Substitutions in a nanobody designed against a polymerase beta nucleotidyltransferase domain

The target is a bacterial polymerase beta nucleotidyltransferase domain-containing protein.

Target sequence: MDVDVQTEKKMKDQIIQIATQYHLQVIYAFGSRAKDALDLIEGRIECLTSTSSDLDIGVKPERPLTVEEKVEIAIFFEDLFNVPRVDVVVIPEAPIFLALEIVTGEILYKQDATYEAEYQLYIMRRAAELIPYERVKQEMILGL

Starting nanobody, numbered sequentially along the chain: EVQLVESGGGLVQAGGSLRLSCVASGIDFSRSFIAWYRQPPGNERDWVATIYRDLTDYADSVKGRFTVSRDNAKNTLYLQMNSLEPEDTATYYCWDFKTMIWGQGTLVTVSS

Computed backbone of the complex, before any changes:
Amino acid sequence: MDVDVQTEKKMKDQIIQIATQYHLQVIYAFGSRAKDALDLIEGRIECLTSTSSDLDIGVKPERPLTVEEKVEIAIFFEDLFNVPRVDVVVIPEAPIFLALEIVTGEILYKQDATYEAEYQLYIMRRAAELIPYERVKQEMILGL
Amino acid sequence: EVQLVESGGGLVQAGGSLRLSCVASGIDFSRSFIAWYRQPPGNERDWVATIYRDLTDYADSVKGRFTVSRDNAKNTLYLQMNSLEPEDTATYYCWDFKTMIWGQGTLVTVSS
Repeated sequence: MDVDVQTEKKMKDQIIQIATQYHLQVIYAFGSRAKDALDLIEGRIECLTSTSSDLDIGVKPERPLTVEEKVEIAIFFEDLFNVPRVDVVVIPEAPIFLALEIVTGEILYKQDATYEAEYQLYIMRRAAELIPYERVKQEMILGL
Repeated sequence: EVQLVESGGGLVQAGGSLRLSCVASGIDFSRSFIAWYRQPPGNERDWVATIYRDLTDYADSVKGRFTVSRDNAKNTLYLQMNSLEPEDTATYYCWDFKTMIWGQGTLVTVSS
């Protein structure tokens, strides 16, 4: 078996395993390294490039995660991607505009395609409805 | 440099149709996260519709009457507005979520 094909299947199987273990419904990569993380999982590249940037992972669990579970998930992705640091964000706990950044990143895992699409739209709608408030608040601060 | 330019506004009678355009430059349009907003006279800007990839979403007040779409070759976002009502009178803006840039707006007036 080709080493790249075997490695790709192993990575995808490991991601499914962690999602099942922690009841994660969706997993995203976001931020500056998101595309590279997806490319690695899809076998388009063989390793992530060296950089000082952290890898950022967003998760939607079925229920709240403990601090210990968040650390375990971060270590899992550090080992999987062979990077020194992964930041894990639990999307329901994030501020809405960070949640928006996460769901518009790269999808690494989805338990159900319909649920993922609906969750993405839910976050997008919440963010979209709040944009006018931010503009009005800035105008009030500036005296416009 | 990012720019968004709306056009296609005008005066239309109730029940009529109008198509707005938003031409974008300086962004990766095929992967952009762009929305339509509207500001009725004397009121706040309200979200109207969003398009991202193949996903669309609409405010309840326009669902079934308005359709958002895009043409990546022309870097253009469209809002097709059908069955227009006087309550649809507003200045219409496009908004890019990544760059946080507004267009200058295009006025739509729906007469009864």

Every structure and binding outcome here comes from prediction, and nothing has been measured.

The first round makes T56->A in the binder's CDR2, and computed against the starting design, the outcome is flat for binding. The threonine only grazes the target's L121, and the alanine makes no steady contact, so there seems little to lose here. T56 stays.

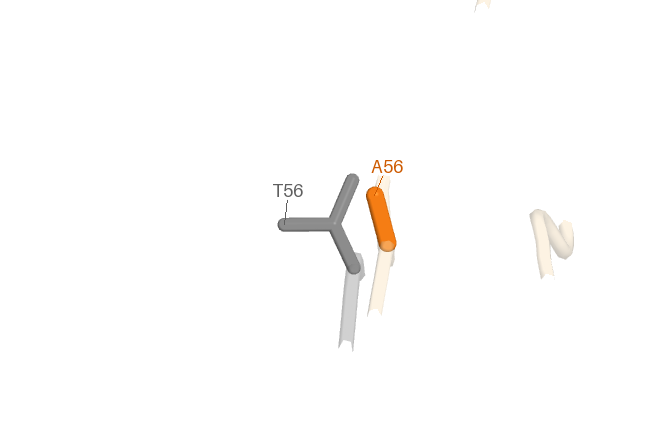
Close-up of T56->A with no target residue near enough to draw; in the close-ups the old side chain is gray, the new one orange and target residues blue. In every panel, a dashed line is a polar contact in that particular model; the discussion ignores those that don't recur across predictions.

F97->L, in CDR3, appears to have no effect on predicted binding. The phenylalanine rests against the target's L100, A127 and A128, a nonpolar patch where the small alanines leave room for a ring. Leucine keeps only L100, while the binder's framework W47 picks up the target's E129, which may offset the loss. The substitution is not kept.

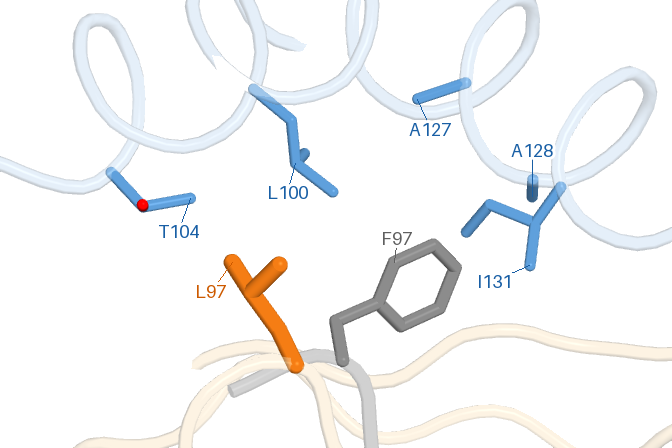
F97->L with target residues L100, T104, A127, A128 and I131.

Together, R53->G and L55->R in CDR2 favor binding in the model. R53 only brushes the target's I107 and Q120, and the glycine has no steady partner. L55 lies against the target's A117, whereas the arginine keeps that contact, packs against and hydrogen bonds to Q120, and forms a salt bridge with E116. Its long stem and charged tip suit this partly polar spot, despite the like charge of the target's K110 nearby. The new contacts point toward R55, but the substitutions come as a pair and neither can take the credit alone. Both are carried forward in the best design so far.

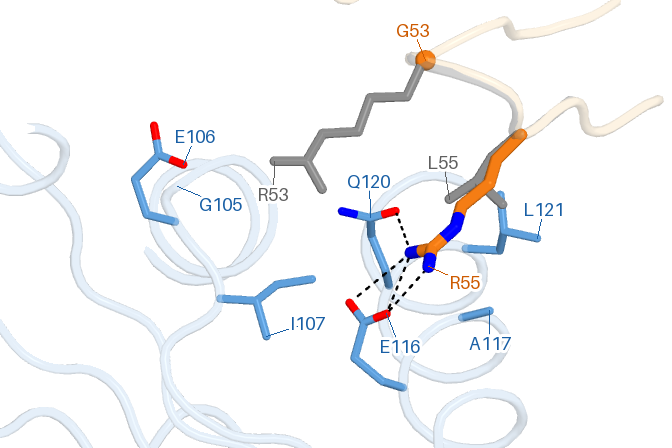
R53->G and L55->R with target residues including I107, E116, A117 and Q120.

Once Y52->W is introduced in CDR2, the predicted interaction is essentially unaltered. The tyrosine hydrogen bonds to the backbone of the target's T104 and lies against T104, Q120 and M124. Tryptophan keeps the packing with T104 and M124 but gives up Q120 and the hydrogen bond. Its broader ring may make up the difference, but it brings no advantage, and Y52 stays.

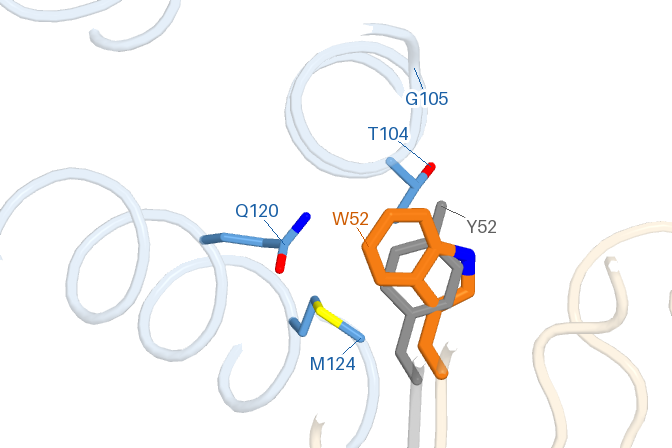
Y52->W with target residues T104, G105, Q120 and M124.

The next round pairs R31->Y in CDR1 with W95->N in CDR3, and computed against the best design so far, binding comes out about level. R31 gives up a salt bridge with the target's E106, and the tyrosine finds no steady contact. W95 leans on the target's I131, which the small, polar asparagine hardly reaches. The binder's Y37 also loses I131, while its R55 gains L121. The contacts do not readily explain why these losses cost so little. Neither substitution is kept.

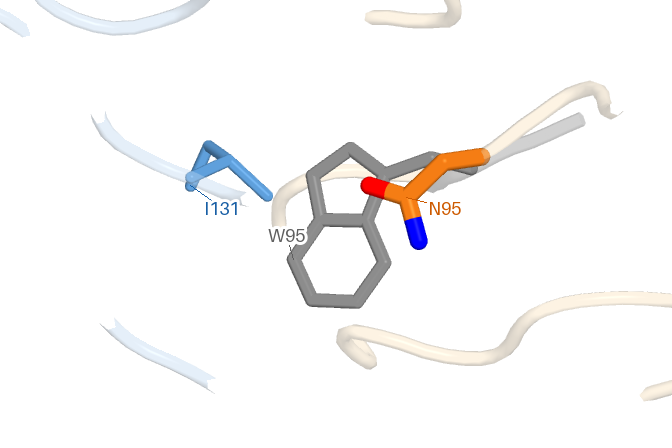
W95->N with the target's I131.

F33->L, in CDR1, appears to improve predicted binding. Phenylalanine touches the target's L100, T104 and M124, and leucine keeps the greasy L100 and M124 while letting go of T104. A shorter contact list does not itself explain a gain, but a smaller, more flexible nonpolar side chain may settle more comfortably against the leucine and methionine. L33 joins the best design so far.

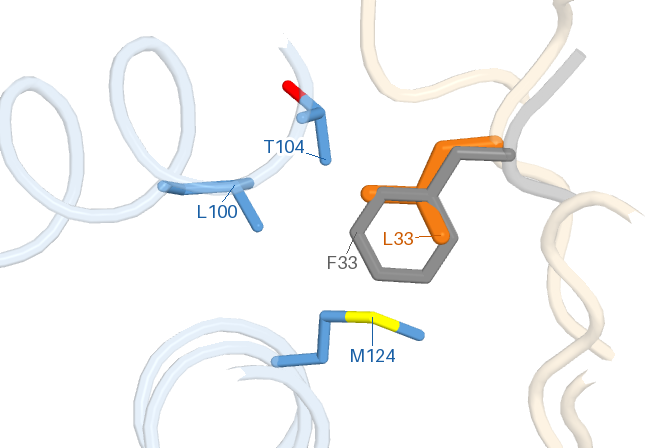
F33->L with target residues L100, T104 and M124.

D57->S in CDR2 together with F97->I in CDR3 strongly disfavors binding in the model. D57 makes a salt bridge with the target's R125, and the binder's F97 now covers I131 as well as L100, A127 and A128. Serine has no charge to offer the arginine, and isoleucine lacks the flat face of the ring. The variant cannot be placed on the target with confidence, so there are no new contacts to read, and this round cannot divide the blame. Both are dropped.

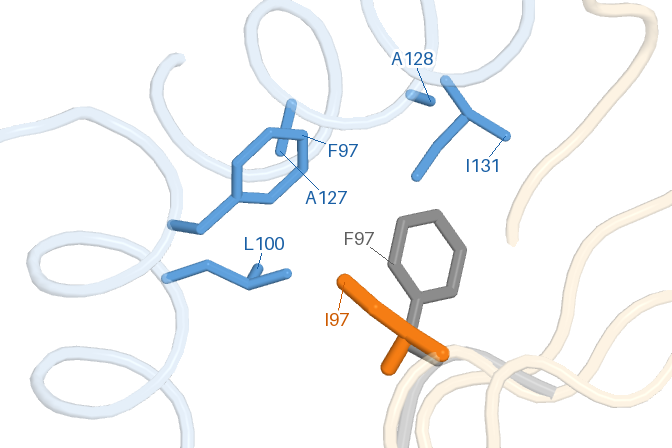
F97->I, laid onto the earlier design's pose, with the target's F97, L100, A127, A128 and I131.

Once R55->A and F97->Y are introduced, the predicted interaction weakens sharply. Alanine loses the arginine's salt bridge with the target's E116, its hydrogen bond to Q120 and its packing there and on A117, touching only L121 instead. Tyrosine at 97 keeps L100 but loses A127, A128 and I131, perhaps because its hydroxyl is awkward to accommodate on a nonpolar patch. Either change could account for the drop, and neither is kept.

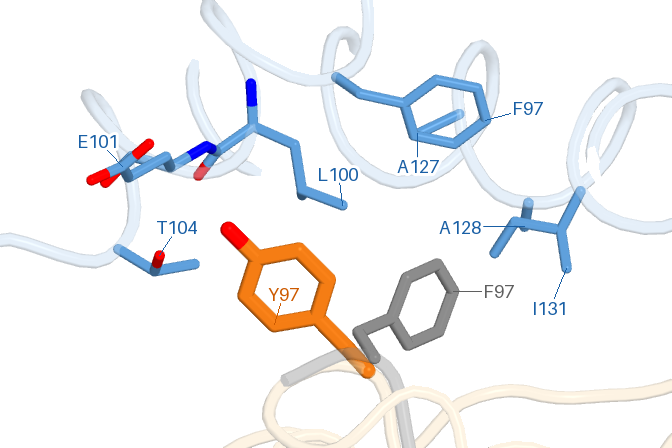
F97->Y with the target's F97, L100, T104, A127, A128 and I131 among the residues drawn.

F29->L and I34->V in CDR1 come next, along with T99->S in CDR3, and computed against the best design so far, the outcome is positive for binding. None of these positions touches the target steadily before or after, so contacts do not explain the gain. Each substitution trims a side chain while keeping its general character, which might help the loops sit better, though which one matters is unknown. All three are carried forward.

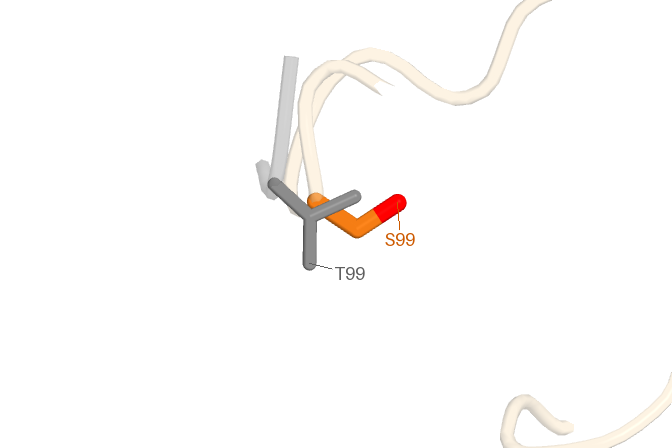
T99->S, with no target residue near enough to draw.

L33->F, which restores the starting residue, appears to impair predicted binding. The ring regains the target's T104 alongside L100 and M124. Meanwhile the binder's F97 comes off A127, A128 and I131 and meets the target's own F97, and the binder's K63 ends up near the like-charged R125 of the target. This suggests that extra bulk at 33 shifts the fit of the surrounding interface, and it agrees with the earlier preference for leucine. L33 stays.

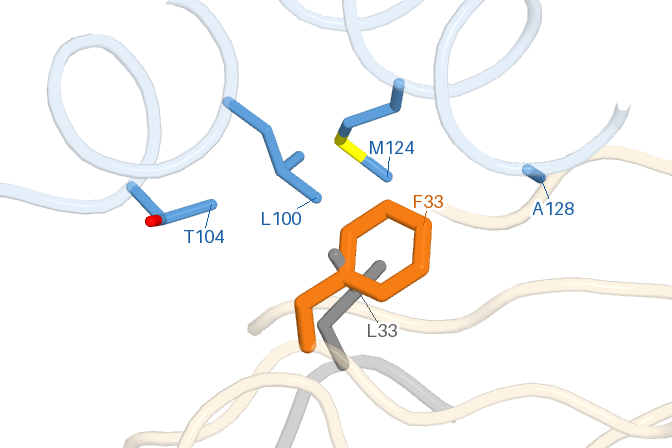
L33->F with target residues L100, T104, M124 and A128.

At the same position, L33->N strongly disfavors binding in the model. Asparagine keeps the target's M124 but loses L100. The losses spread to CDR2, where Y52 gives up its hydrogen bond and packing with T104 and R55 its salt bridge with E116, against a new contact between D57 and the target's L121. Asparagine is close to leucine in size, so the likely trouble is a polar amide set against nonpolar side chains. Position 33 seems to need hydrophobic character as well as modest bulk, and the leucine is retained.

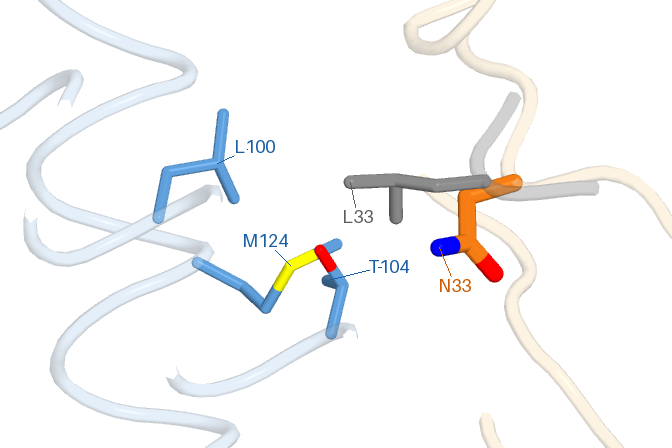
L33->N with target residues L100, T104 and M124.

Once T50->Y and Y52->F in CDR2 and F97->D in CDR3 are introduced, the predicted interaction weakens. T50 only skims the target's M124 and A128, whereas the tyrosine packs against L121, M124 and R125 and hydrogen bonds to the L121 backbone. Phenylalanine at 52 keeps the old packing but has no hydroxyl for the T104 backbone. Aspartate at 97 trades the ring's nonpolar contacts for a glancing touch on L100 and T104, and the binder's L33 loses L100 too. A charge on that patch is a plausible culprit, but the effects cannot be separated, and none of the three is kept.

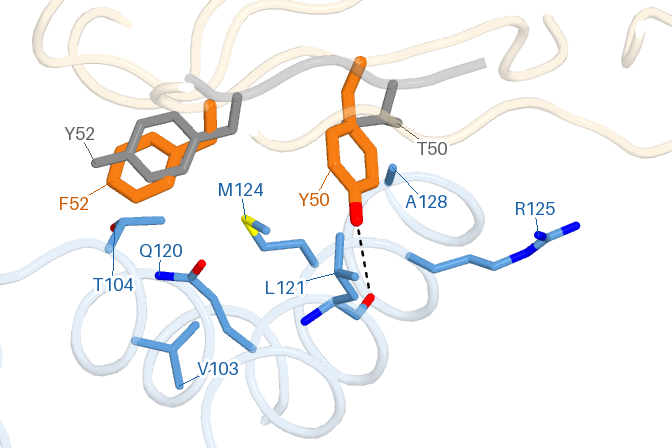
T50->Y and Y52->F with target residues including T104, Q120, L121, M124 and R125.

D57->E and Y58->P are then made together in CDR2, and computed against the best design so far, the outcome is negative for binding. Glutamate keeps the salt bridge with the target's R125 and also packs against it. Y58 hydrogen bonds to R125 through its backbone, and the proline has no steady contact. Proline restricts the main chain and lacks an amide hydrogen, so it may disturb this stretch, though the longer acid could also contribute. Keeping the charge pair is not enough here, and both substitutions are dropped.

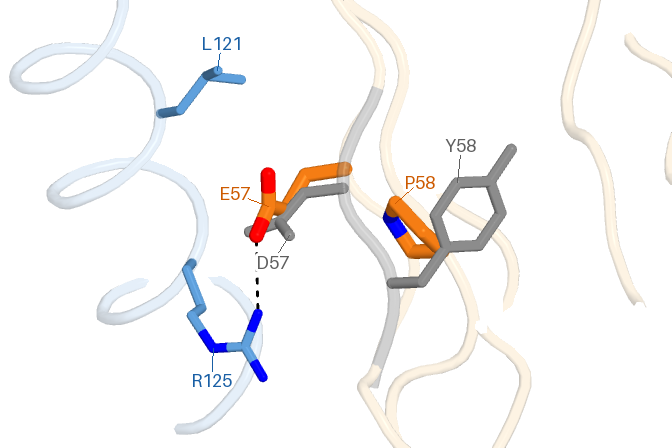
D57->E and Y58->P with target residues L121 and R125.

The combination of L33->W, D57->Y and F97->Y appears to impair predicted binding severely. No reliable pose emerges, so only the old contacts can guide an explanation. Tryptophan puts a still larger ring where leucine fits against the target's L100 and M124, tyrosine at 57 removes the charge facing R125, and tyrosine at 97 brings a hydroxyl to the nonpolar patch. Any of these could contribute, and none is carried forward.

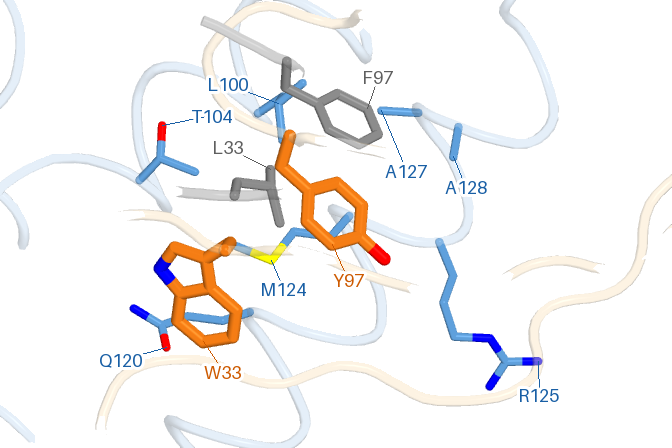
L33->W and F97->Y with target residues including L100, M124, A127, A128 and I131.

Within CDR2, T50->K, R55->N and T56->V together strongly disfavor binding in the model. Again the binder has no dependable placement. T50 and T56 make only marginal contacts, but a lysine at 50 would bring a long, charged side chain close to the target's M124 and A128. Asparagine at 55 is short and neutral, so it cannot reproduce the salt bridge with E116. These remain inferences about a joint change, and all three are discarded.

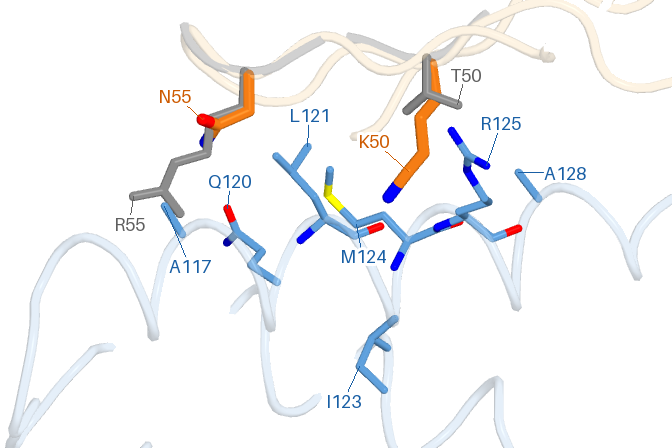
T50->K and R55->N, laid onto the earlier design's pose, with target residues including A117, Q120, M124, R125 and A128.

Once F97->I is introduced on its own, the predicted interaction weakens. Isoleucine holds the target's L100 but loses A127, A128 and I131. Leucine also kept only L100 and was tolerated in the starting design, so the cost may reflect isoleucine's branching close to the backbone, or the ring's added contact with I131 since then. The drop is milder than when F97->I came with D57->S, which suggests that the serine did harm of its own. F97 stays.

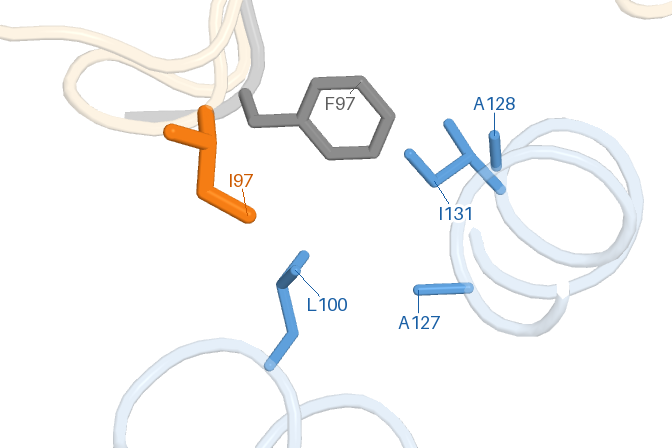
F97->I with target residues L100, A127, A128 and I131.

R55->K is paired with D57->S, and computed against the best design so far, the outcome is strongly negative for binding. The prediction settles on no trustworthy pose. Lysine keeps a positive charge for the target's E116 but lacks the guanidinium group with which arginine can bond to both E116 and Q120. Serine again removes the partner of the target's R125. Because D57->S is present, this says little about lysine alone. Neither is kept.

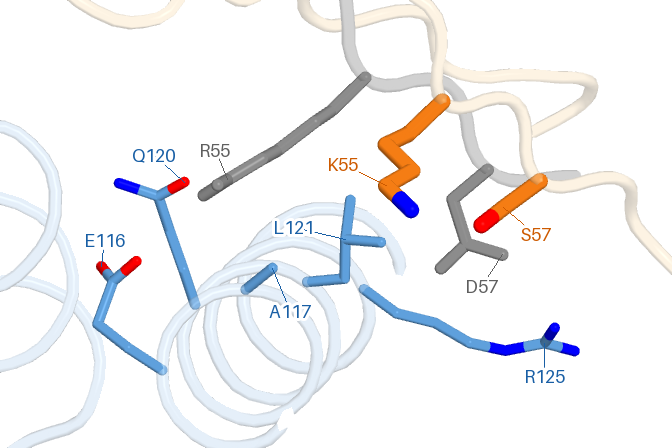
R55->K and D57->S with target residues E116, A117, Q120, L121 and R125.

D57->Y with F97->Y appears to impair predicted binding greatly. The variant has no convincing pose even with L33 in place, so the earlier collapse with these two tyrosines does not require the tryptophan at 33. The salt bridge with the target's R125 is again impossible, and the ring facing L100, A127, A128 and I131 again carries a hydroxyl. Their shares are unresolved, and both are dropped.

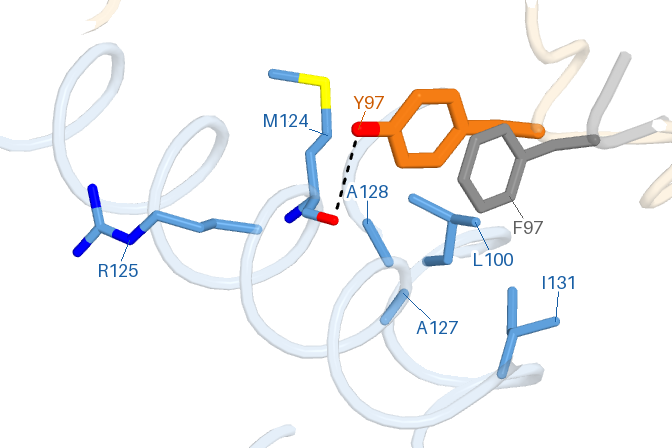
F97->Y with target residues L100, M124, R125, A127, A128 and I131.

The best design overall carries F29->L, F33->L, I34->V, R53->G, L55->R and T99->S. It is predicted to bind far better than the starting design, and its interface is modelled with confidence.

Final sequence: EVQLVESGGGLVQAGGSLRLSCVASGIDLSRSLVAWYRQPPGNERDWVATIYGDRTDYADSVKGRFTVSRDNAKNTLYLQMNSLEPEDTATYYCWDFKSMIWGQGTLVTVSS

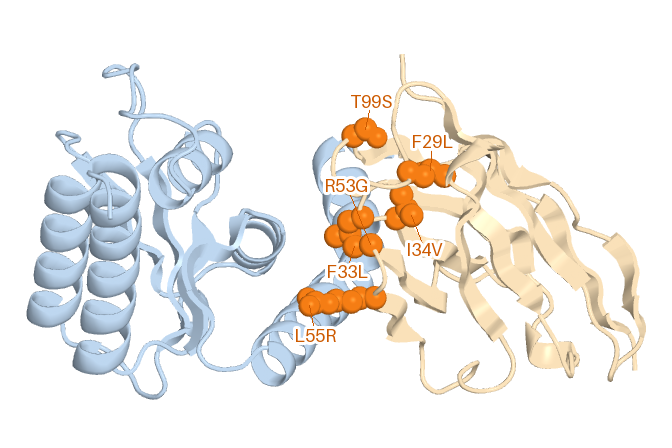
The whole final complex, with the target pale blue, the binder pale orange and the side chains that differ from the start as orange spheres.

The predictions favor a binder that covers the nonpolar parts of the target's helices and pairs with the charges beside them. At binder position 33 they favor leucine against the target's L100 and M124, over either a larger ring or a polar amide. At 97 they favor phenylalanine across L100, A127, A128 and I131. Leucine was tolerated there early on, isoleucine is worse, and tyrosine and aspartate occur only in combinations that fare worse. Position 52 accepts tyrosine or tryptophan against T104 and M124.

In CDR2 the predictions favor arginine at 55 for the target's E116 and Q120, and aspartate at 57 with an undisturbed backbone at 58 for its R125. Every variant that removes the acid at 57 loses a reliable pose, and every one that replaces R55 fares far worse, although all carry other substitutions too. The framework completes the modelled interface, with Y37 hydrogen bonding to the backbone of the target's A128, W47 against R125 and A128, R45 against P132, W102 against I131 and E44 paired with R135. Positions 31, 56 and 95 look more forgiving. The changes to avoid, on these predictions, are added bulk at 33, polar groups at 33 or 97, proline at 58 and loss of either CDR2 salt bridge.